Student: How does a small protein hold on to a site where greasy side chains lie among charged ones, beside a strand with backbone groups to pair? The target is a bacterial aconitase/3-isopropylmalate dehydratase large subunit alpha/beta/alpha domain-containing protein.

Its sequence is: MTSKASSATPLNLAQKLISDHLISGEMLPDSEIALRIDQALLQDVLGTLVMLELEAMGIDRVHTQPSVQYIDHGLVQADHLNAETYLFLKSACERFGVWYSGPGNGISHPVHMENFGVPGQSLVGCDSHTTSAGALGMLAIGAGGIEVAMAMAGEPLYITMPRIWGVRLEGRLPDWVSAKDVVLELLRRHGVSGGKNSILEFYGPGLDELSAMDRLVIANMGTEMGATTSVFPSDASTRRFMAARGAKAIGSR

The starting 65-residue minibinder is: MSIIELVIMAMKVILENMDDDDPELFDDNGIRVVEEFPPDDGSKLRVSNERRPDGTHFWVVKVVN

Modelled complex:
Amino acid sequence: MTSKASSATPLNLAQKLISDHLISGEMLPDSEIALRIDQALLQDVLGTLVMLELEAMGIDRVHTQPSVQYIDHGLVQADHLNAETYLFLKSACERFGVWYSGPGNGISHPVHMENFGVPGQSLVGCDSHTTSAGALGMLAIGAGGIEVAMAMAGEPLYITMPRIWGVRLEGRLPDWVSAKDVVLELLRRHGVSGGKNSILEFYGPGLDELSAMDRLVIANMGTEMGATTSVFPSDASTRRFMAARGAKAIGSR
Amino acid sequence: MSIIELVIMAMKVILENMDDDDPELFDDNGIRVVEEFPPDDGSKLRVSNERRPDGTHFWVVKVVN
């Protein structure tokens, strides 16, 4: 007479996140759904396009809170971004109510988690590493510049409902030194994955060994290998991360 | 080498195999072992797909003896 006797199957974490943000559509794999977006993340060059799209839409201020423009300092300096681009982005941020994280402030995704990450919220960003916020239990999705601009203007994000796969981590993971050669050989053998329209939801007692930053790396790599996003529960590791952020970890508590 | 790298490798295996649901790949208990990694200490890191009686599937990454 345990939990399986329930008359209704409980929603899993990914289903709860999607359901909490669902504006239209049904949560059936491969159907179109529309999602409410809480936060937006812009990065370097694509931020320029997004700001021009916001101007063309005629909005006064963005609806996503926060909306943050990041400048990834060292790499951008080598690639012909110039002072005019920084001035444009900074002035556009002031105009539209977008936070500006200037050159030298660090890599966008860890900085975003440290300053604005909120379990249970949704995030859209203009690059594939946006999904690293799933480490904190956010619904975090990478999209194109037009989709990000529309979300910042208060419009829904439209996606094809992904399949959700539970990944249970069990047991104590073994000593890494002895496993390294096996991992390198398996990486060499396995090919590059394509887009899978799938969310990986991690759970189980093995999570106790993974910090929020470990989960960030895992979520980011999941997207590099073809997942739509990854989601981790908000658990003790999450609480330690949020406590280390201090009182300002805040907006959501 | 870290725990992160093993989880990333397991995730790569999962993503490469998730679309293959041929019933003959599962044993009589509904378990499909996809990879095992023998560490030097005699244990195995196993990535398996498990099918419940209602037909739903999930992935398990665990240490076994």
């Amino acid at each position: 007479m345990t939990s399986k006797a329930s008359s209704a199957t409980p929603l899993n974490l990914a289903q709860k996140l999607i359901s909490d943000h669902l504006i239209s559509g049904e949560m059936l794999p491969d159907s179109e759904i529309a999602l409410r977006i809480d936060q937006a993340l812009l990065q370097d060059v694509l931020g320029t396009l997004v700001m021009l799209e916001l101007e063309a839409m005629g909005i006064d201020r963005v609806h996503t809170q926060p909306s943050v423009q990041y400048i990834d300092h060292g790499l951008v300096q080598a690639d012909h971004l110039n002072a005019e681009t920084y001035l444009f982005l900074k002035s556009a941020c002031e105009r539209f109510g977008v936070w500006y994280s200037g050159p030298g402030n660090g890599i966008s995704h860890p900085v975003h988690m440290e300053n604005f990450g909120v379990p249970g919220q949704s995030l859209v960003g203009c690059d594939s590493h946006t999904t690293s916020a799933g480490a904190l239990g956010m619904l975090a999705i990478g999209a194109g510049g037009i989709e990000v601009a529309m979300a910042m203007a208060g419009e829904p994000l439209y996606i094809t409902m992904p399949r959700i796969w539970g990944v249970r981590l069990e047991g104590r993971l073994p000593d890494w030194v002895s496993a390294k050669d096996v991992v390198l050989e398996l990486l060499r053998r396995h090919g590059v994955s394509g887009g899978k329209n799938s969310i990986l939801e991690f759970y189980g007692p093995g999570l106790d060994e993974l910090s929020a930053m470990d989960r960030l790396v895992i979520a980011n790599m999941g997207t590099e290998m073809g997942a739509t996003t990854s989601v981790f529960p908000s658990d003790a590791s999450t609480r330690r991360f949020m406590a280390a952020r201090g009182a300002k970890a805040i907006g959501s508590r | 080498m870290s725990i992160i790298e093993l989880v990333i490798m397991a995730m790569k295996v999962i993503l490469e195999n998730m679309d293959d649901d041929d019933p003959e790949l599962f044993d009589d208990n509904g378990i499909r072992v996809v990879e095992e990694f023998p560490p030097d200490d005699g244990s195995k890191l196993r990535v398996s797909n498990e099918r419940r009686p209602d037909g739903t599937h999930f992935w398990v990454v665990k240490v076994v003896n």

Tutor: The binder lays a helix across the nonpolar surface and pairs its third strand with the target's strand. All structures and binding effects here come from computational prediction, not from experiment. Each trial is compared with the best design so far, the template.

Student: What does Ser2 to Thr do in the binder's opening loop?

Tutor: Predicted binding is improved. Serine has no steady partner, while threonine only grazes target Asp175, so direct contact hardly explains the gain. Thr2 enters the template.

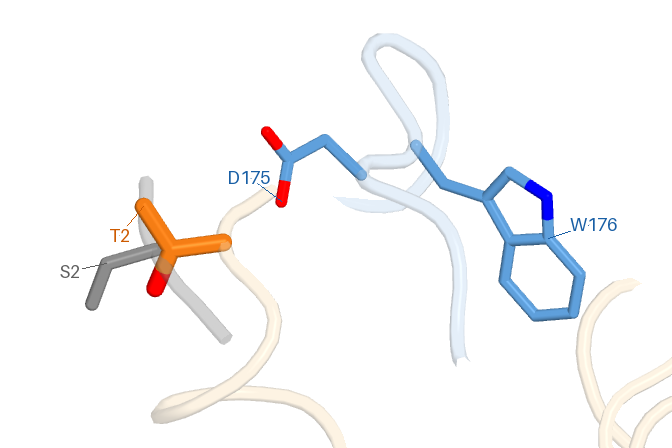
Ser2 to Thr is shown by target Asp175 and Trp176, with the old side chain gray, the new one orange and target residues blue. Only one of the repeated predictions is pictured each time, with dashes for its possible hydrogen bonds; some don't hold up in repeat predictions, and the text doesn't count them.

Student: And Phe37 to Arg, in the first strand?

Tutor: It is computed to be strongly unfavorable. Phenylalanine rests on target Val182, but with arginine the binder cannot be placed reliably. A positive charge near target Arg189 may be the trouble. Phe37 stays.

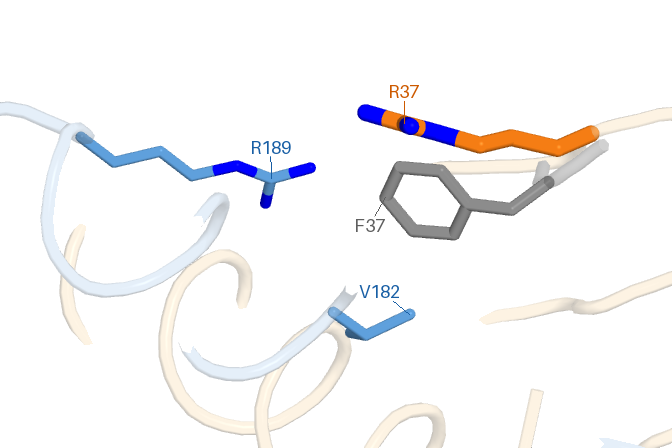
Phe37 to Arg is shown with target Val182 and Arg189.

Student: What about Leu15 to Phe, in the helix?

Tutor: Predicted binding is essentially unchanged. The ring keeps leucine's contacts with target Leu200 and Met225 and also reaches Lys196 and Ala227. The extra bulk seems tolerated but unrewarded, and Leu15 remains.

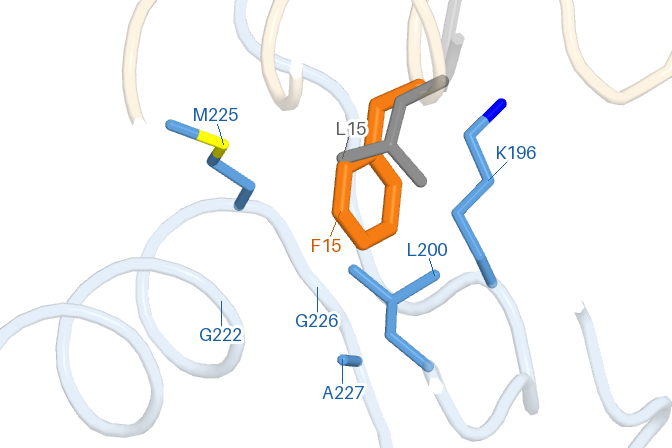
Leu15 to Phe is shown among target Lys196, Leu200, Met225 and Ala227.

Student: How does Pro39 to Leu fare in the first strand?

Tutor: It is expected to enhance affinity. Proline has no lasting contact, whereas leucine lies against target Val177. Binder Met1 and Asp40 gain backbone hydrogen bonds to target Val177 and Ser178 respectively, and binder Leu6 shifts from target Trp176 to Pro174. The binder seems to settle better against this target loop. Leu39 is carried forward.

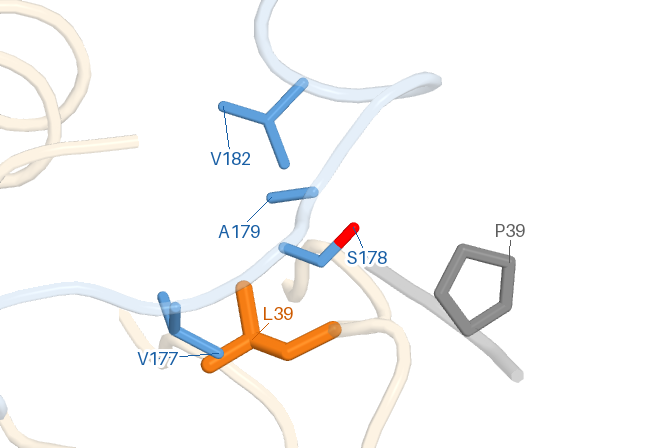
Pro39 to Leu is shown near target Val177 and Ser178, with the old binder laid onto the new pose.

Student: Suppose Ile4 to Ala in the helix comes with Glu35 to Lys in the first strand?

Tutor: The pair is computed to be neutral. Alanine still touches target Asp214 and trades Val217 for Ile218, while lysine gives up glutamate's salt bridge to target Arg189. Their effects could be small or could cancel. Neither is kept.

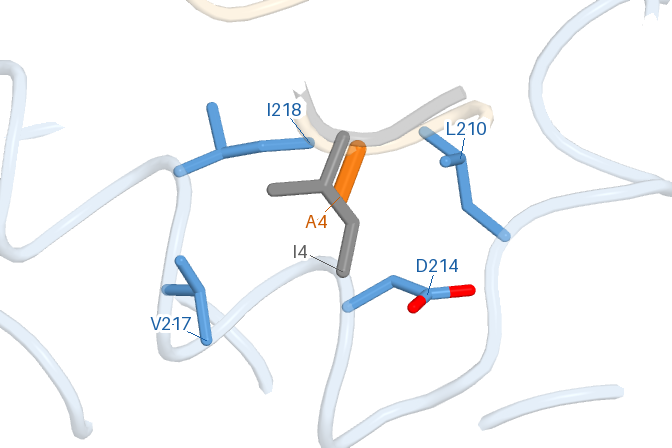
Ile4 to Ala is shown with target Asp214, Val217 and Ile218.

Student: What happens with Lys12 to Pro, in the helix?

Tutor: Predicted binding is greatly reduced. Lysine lies along target Leu186, Arg189 and Met225, and proline reaches only Met225. Proline also lacks the amide hydrogen that a helix uses for hydrogen bonding, so it probably disturbs this segment. Lys12 stays.

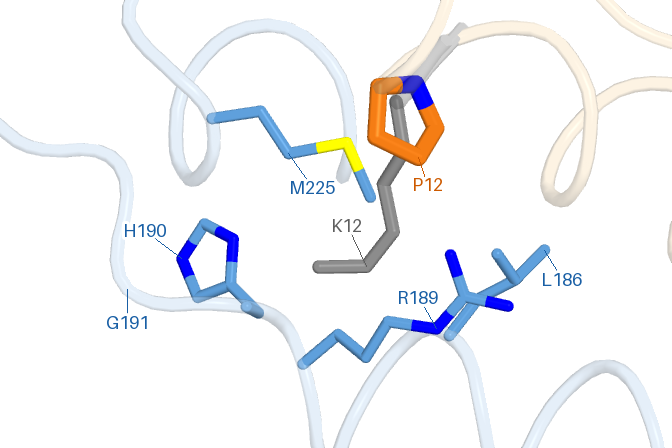
Lys12 to Pro is shown with target Leu186, Arg189 and Met225.

Student: And Ile4 to Ala together with Asp21 to Leu, in the loop after the helix?

Tutor: That combination is computed to be favorable. Aspartate has no stable partner, but leucine meets target Trp165, whose ring suits a nonpolar neighbor. Alanine again swaps target Val217 for Ile218, which binder Ile8 now touches too. The earlier neutral pair makes Leu21 a plausible cause, but neither substitution is tested alone. Both join the template.

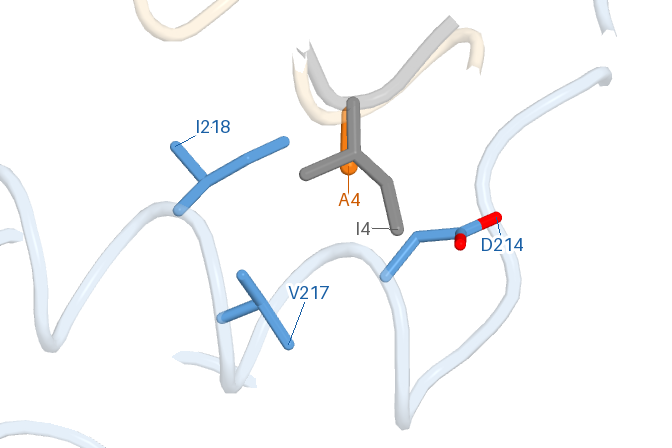
Ile4 to Ala is shown beside target Asp214, Val217 and Ile218.

Student: What of Met9 to Leu in the helix, with Phe58 to Tyr in the third strand?

Tutor: Expected affinity is about the same. Leucine keeps target Val182 and Leu186 but loses methionine's reach to Glu185 and Arg189, so the nonpolar contacts may suffice. Either ring at binder position 58 merely brushes target Gly166 and Tyr203. The template stands.

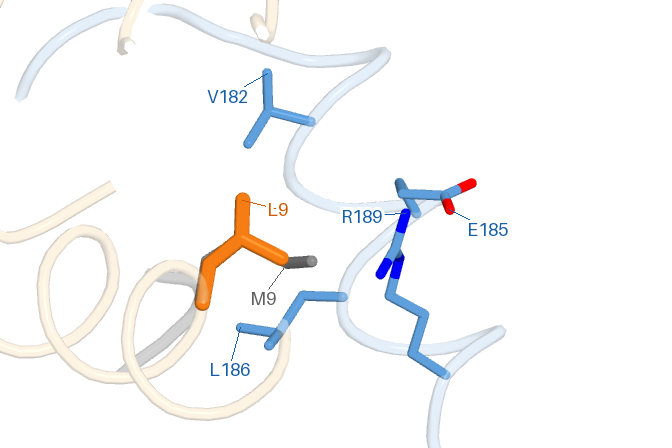
Met9 to Leu is shown with target Val182, Glu185, Leu186 and Arg189.

Student: How about Ile3 to Trp at the helix's start, with Met18 to Ile in the loop beyond it?

Tutor: Predicted binding is unchanged, and neither is adopted. Tryptophan keeps target Glu209 and Leu210, exchanges Leu173 and Asp175 for Gly171 and Arg172, and hydrogen bonds to the Gly206 backbone. Isoleucine at position 18 holds target Trp165 but loses Gly195 and Ser198. Gains and losses may balance.

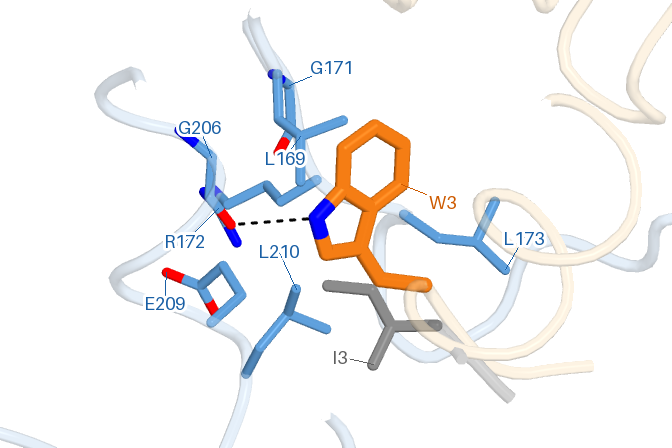
Ile3 to Trp is shown among target Gly171, Arg172, Gly206 and Glu209.

Student: And Ile3 to Trp with Met11 to Ile, in mid-helix?

Tutor: This pair is also computed to be neutral. Tryptophan hydrogen bonds to the backbone of target Gly171 and Gly206. Isoleucine at position 11 keeps target Leu200 and Met225, loses Ile218, Met221 and Gly222, and gains Phe202, so a different nonpolar shape apparently fits. Neither is retained.

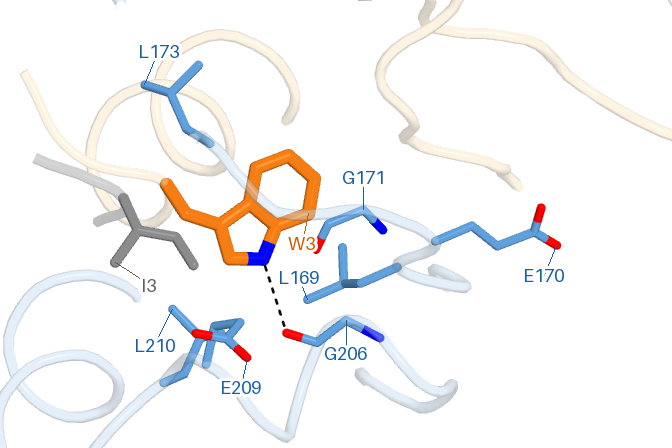
Ile3 to Trp is shown with target Gly171, Gly206, Glu209 and Leu210.

Student: What does Lys12 to Pro do on the present template?

Tutor: It is expected to reduce affinity, plainly though less severely than before. Proline touches target Leu186 and Met225 but cannot make lysine's hydrogen bonds to the backbone of target Arg189 and Gly191. Helix strain may again contribute, and Lys12 remains.

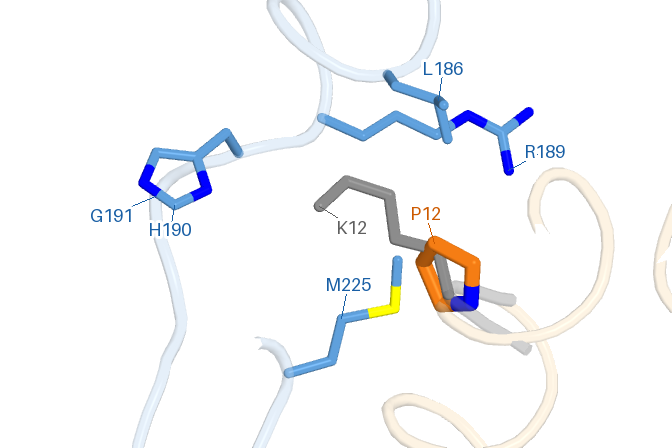
Lys12 to Pro is shown near target Leu186, Arg189, Gly191 and Met225.

Student: What about Ile3 to Ser?

Tutor: Predicted binding holds level. Serine gives up isoleucine's packing, including that on target Leu173 and Leu210, but hydrogen bonds to the backbone of target Leu173 and Pro174. These bonds may compensate. The template keeps Ile3.

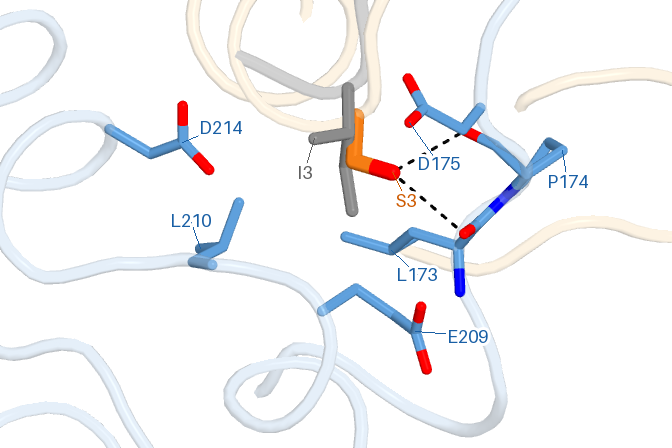
Ile3 to Ser is shown with target Leu173, Pro174, Asp175 and Leu210.

Student: And Lys62 to Arg, in the third strand?

Tutor: No real change in affinity is expected. Both long, positive side chains lie against target Glu170 and appear interchangeable, so Lys62 stays.

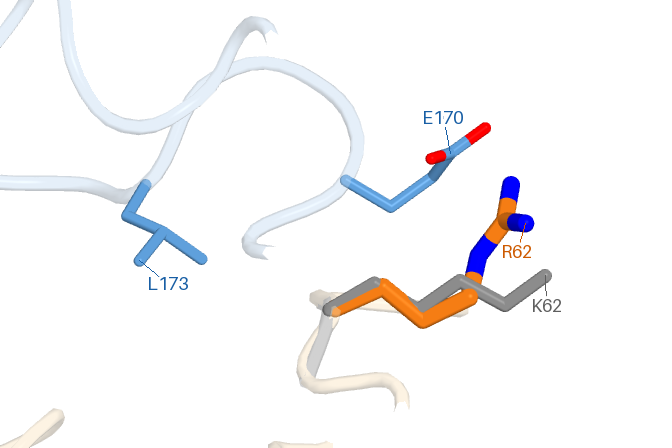
Lys62 to Arg is shown beside target Glu170 and Leu173.

Student: How do Leu15 to Val and, in the following loop, Asp19 to Gly fare?

Tutor: Together they are computed to be neutral. Valine keeps target Met225 but leaves Leu200 for the stretch from Val192 to Gly195. Glycine forfeits aspartate's salt bridge with target Arg163, which suggests that the bridge is dispensable. Neither goes forward.

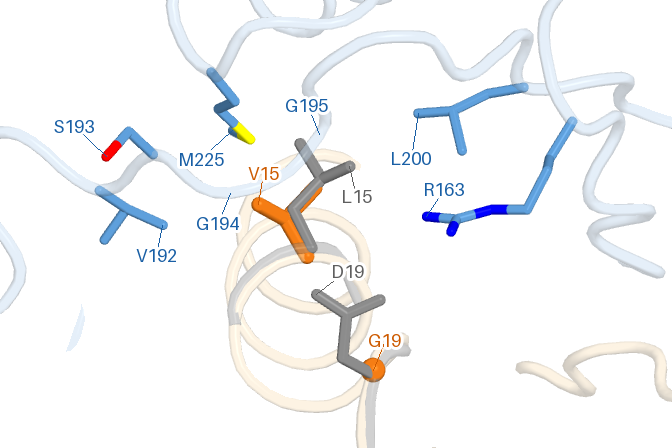
Leu15 to Val and Asp19 to Gly are shown with target Arg163, Val192, Leu200 and Met225.

Student: What does Phe37 to Met do?

Tutor: It leaves predicted binding about the same. In this template the ring touches target Val182, Glu185 and Arg189, while methionine finds Leu186 instead. An aromatic ring seems unnecessary, though Phe37 is kept.

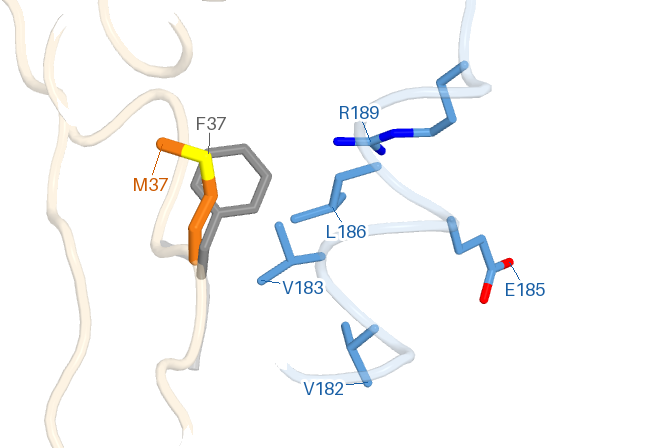
Phe37 to Met is shown among target Val182, Glu185, Leu186 and Arg189.

Student: And Asp19 to Ala with Lys62 to Glu?

Tutor: Expected affinity is unchanged, as is the template. Alanine loses the salt bridge to target Arg163, and glutamate only skims target Glu170 and Leu173. Neither original charge appears essential.

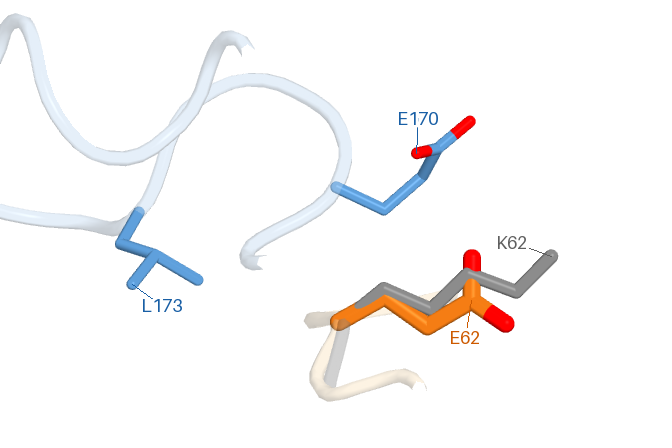
Lys62 to Glu is shown with target Glu170 and Leu173.

Student: How about Phe37 to Leu?

Tutor: It is computed to be neutral and is not adopted. Leucine makes no persistent target contact, so the ring's packing seems expendable. The earlier arginine result therefore more likely reflects what arginine brings than what it replaces.

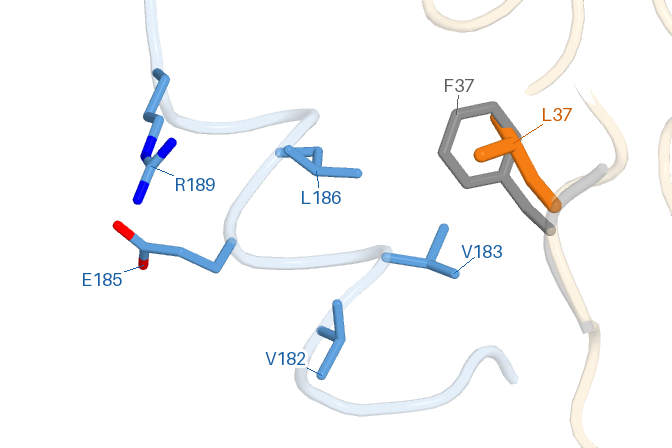
Phe37 to Leu is shown near target Val182, Glu185 and Arg189.

Student: What happens with Leu6 to Asp, in the helix?

Tutor: Predicted binding is reduced. Leucine sits against target Pro174 and Val177, whereas aspartate touches and hydrogen bonds to Trp176. Binder Met1 also loses its backbone bonds to target Trp176 and Val177. Putting a charge in these nonpolar surroundings probably costs more than the new bond returns. Leu6 stays.

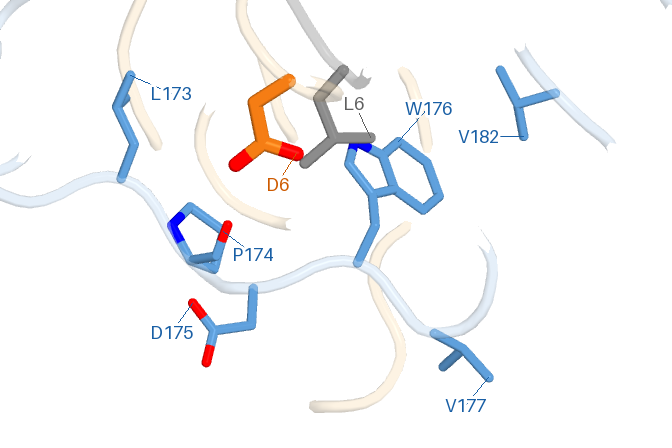
Leu6 to Asp is shown with target Pro174, Trp176 and Val177.

Student: Which design ranks best overall?

Tutor: The one carrying Ser2 to Thr, Ile4 to Ala, Asp21 to Leu and Pro39 to Leu. Its predicted binding is greatly improved over the start, and its interface is modelled with confidence.

Its sequence is: MTIAELVIMAMKVILENMDDLDPELFDDNGIRVVEEFPLDDGSKLRVSNERRPDGTHFWVVKVVN

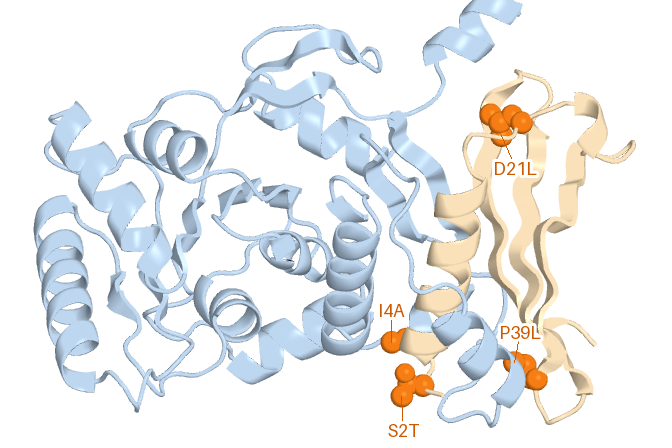
The whole final complex is shown with the target pale blue, the binder pale orange and side chains that differ from the start as orange spheres.

Student: So what does this target want from a binder?

Tutor: The predictions favor an unbroken helix with a nonpolar face. Binder Val7, Ile8, Met11 and Leu15 cover the patch formed by target Leu200, Ile218, Met221 and Met225, while binder Leu6 meets target Pro174 and Val177. Binder Lys12 supplies a long chain for packing and a tip for hydrogen bonding. Alongside, binder Trp59 and Val61 pair their backbones with target Gly166, Arg168 and Glu170, although no trial varies those two positions.

At the edges, the predictions favor threonine at binder position 2, leucine at 39 against target Val177, and leucine at 21 against target Trp165 in company with alanine at 4. Binder position 3 accepts varied side chains, 15 and 37 accept other nonpolar ones, and the charges at 19, 35 and 62 seem negotiable in the combinations tried. What the predictions disfavor is proline at 12, aspartate at 6 and arginine at 37.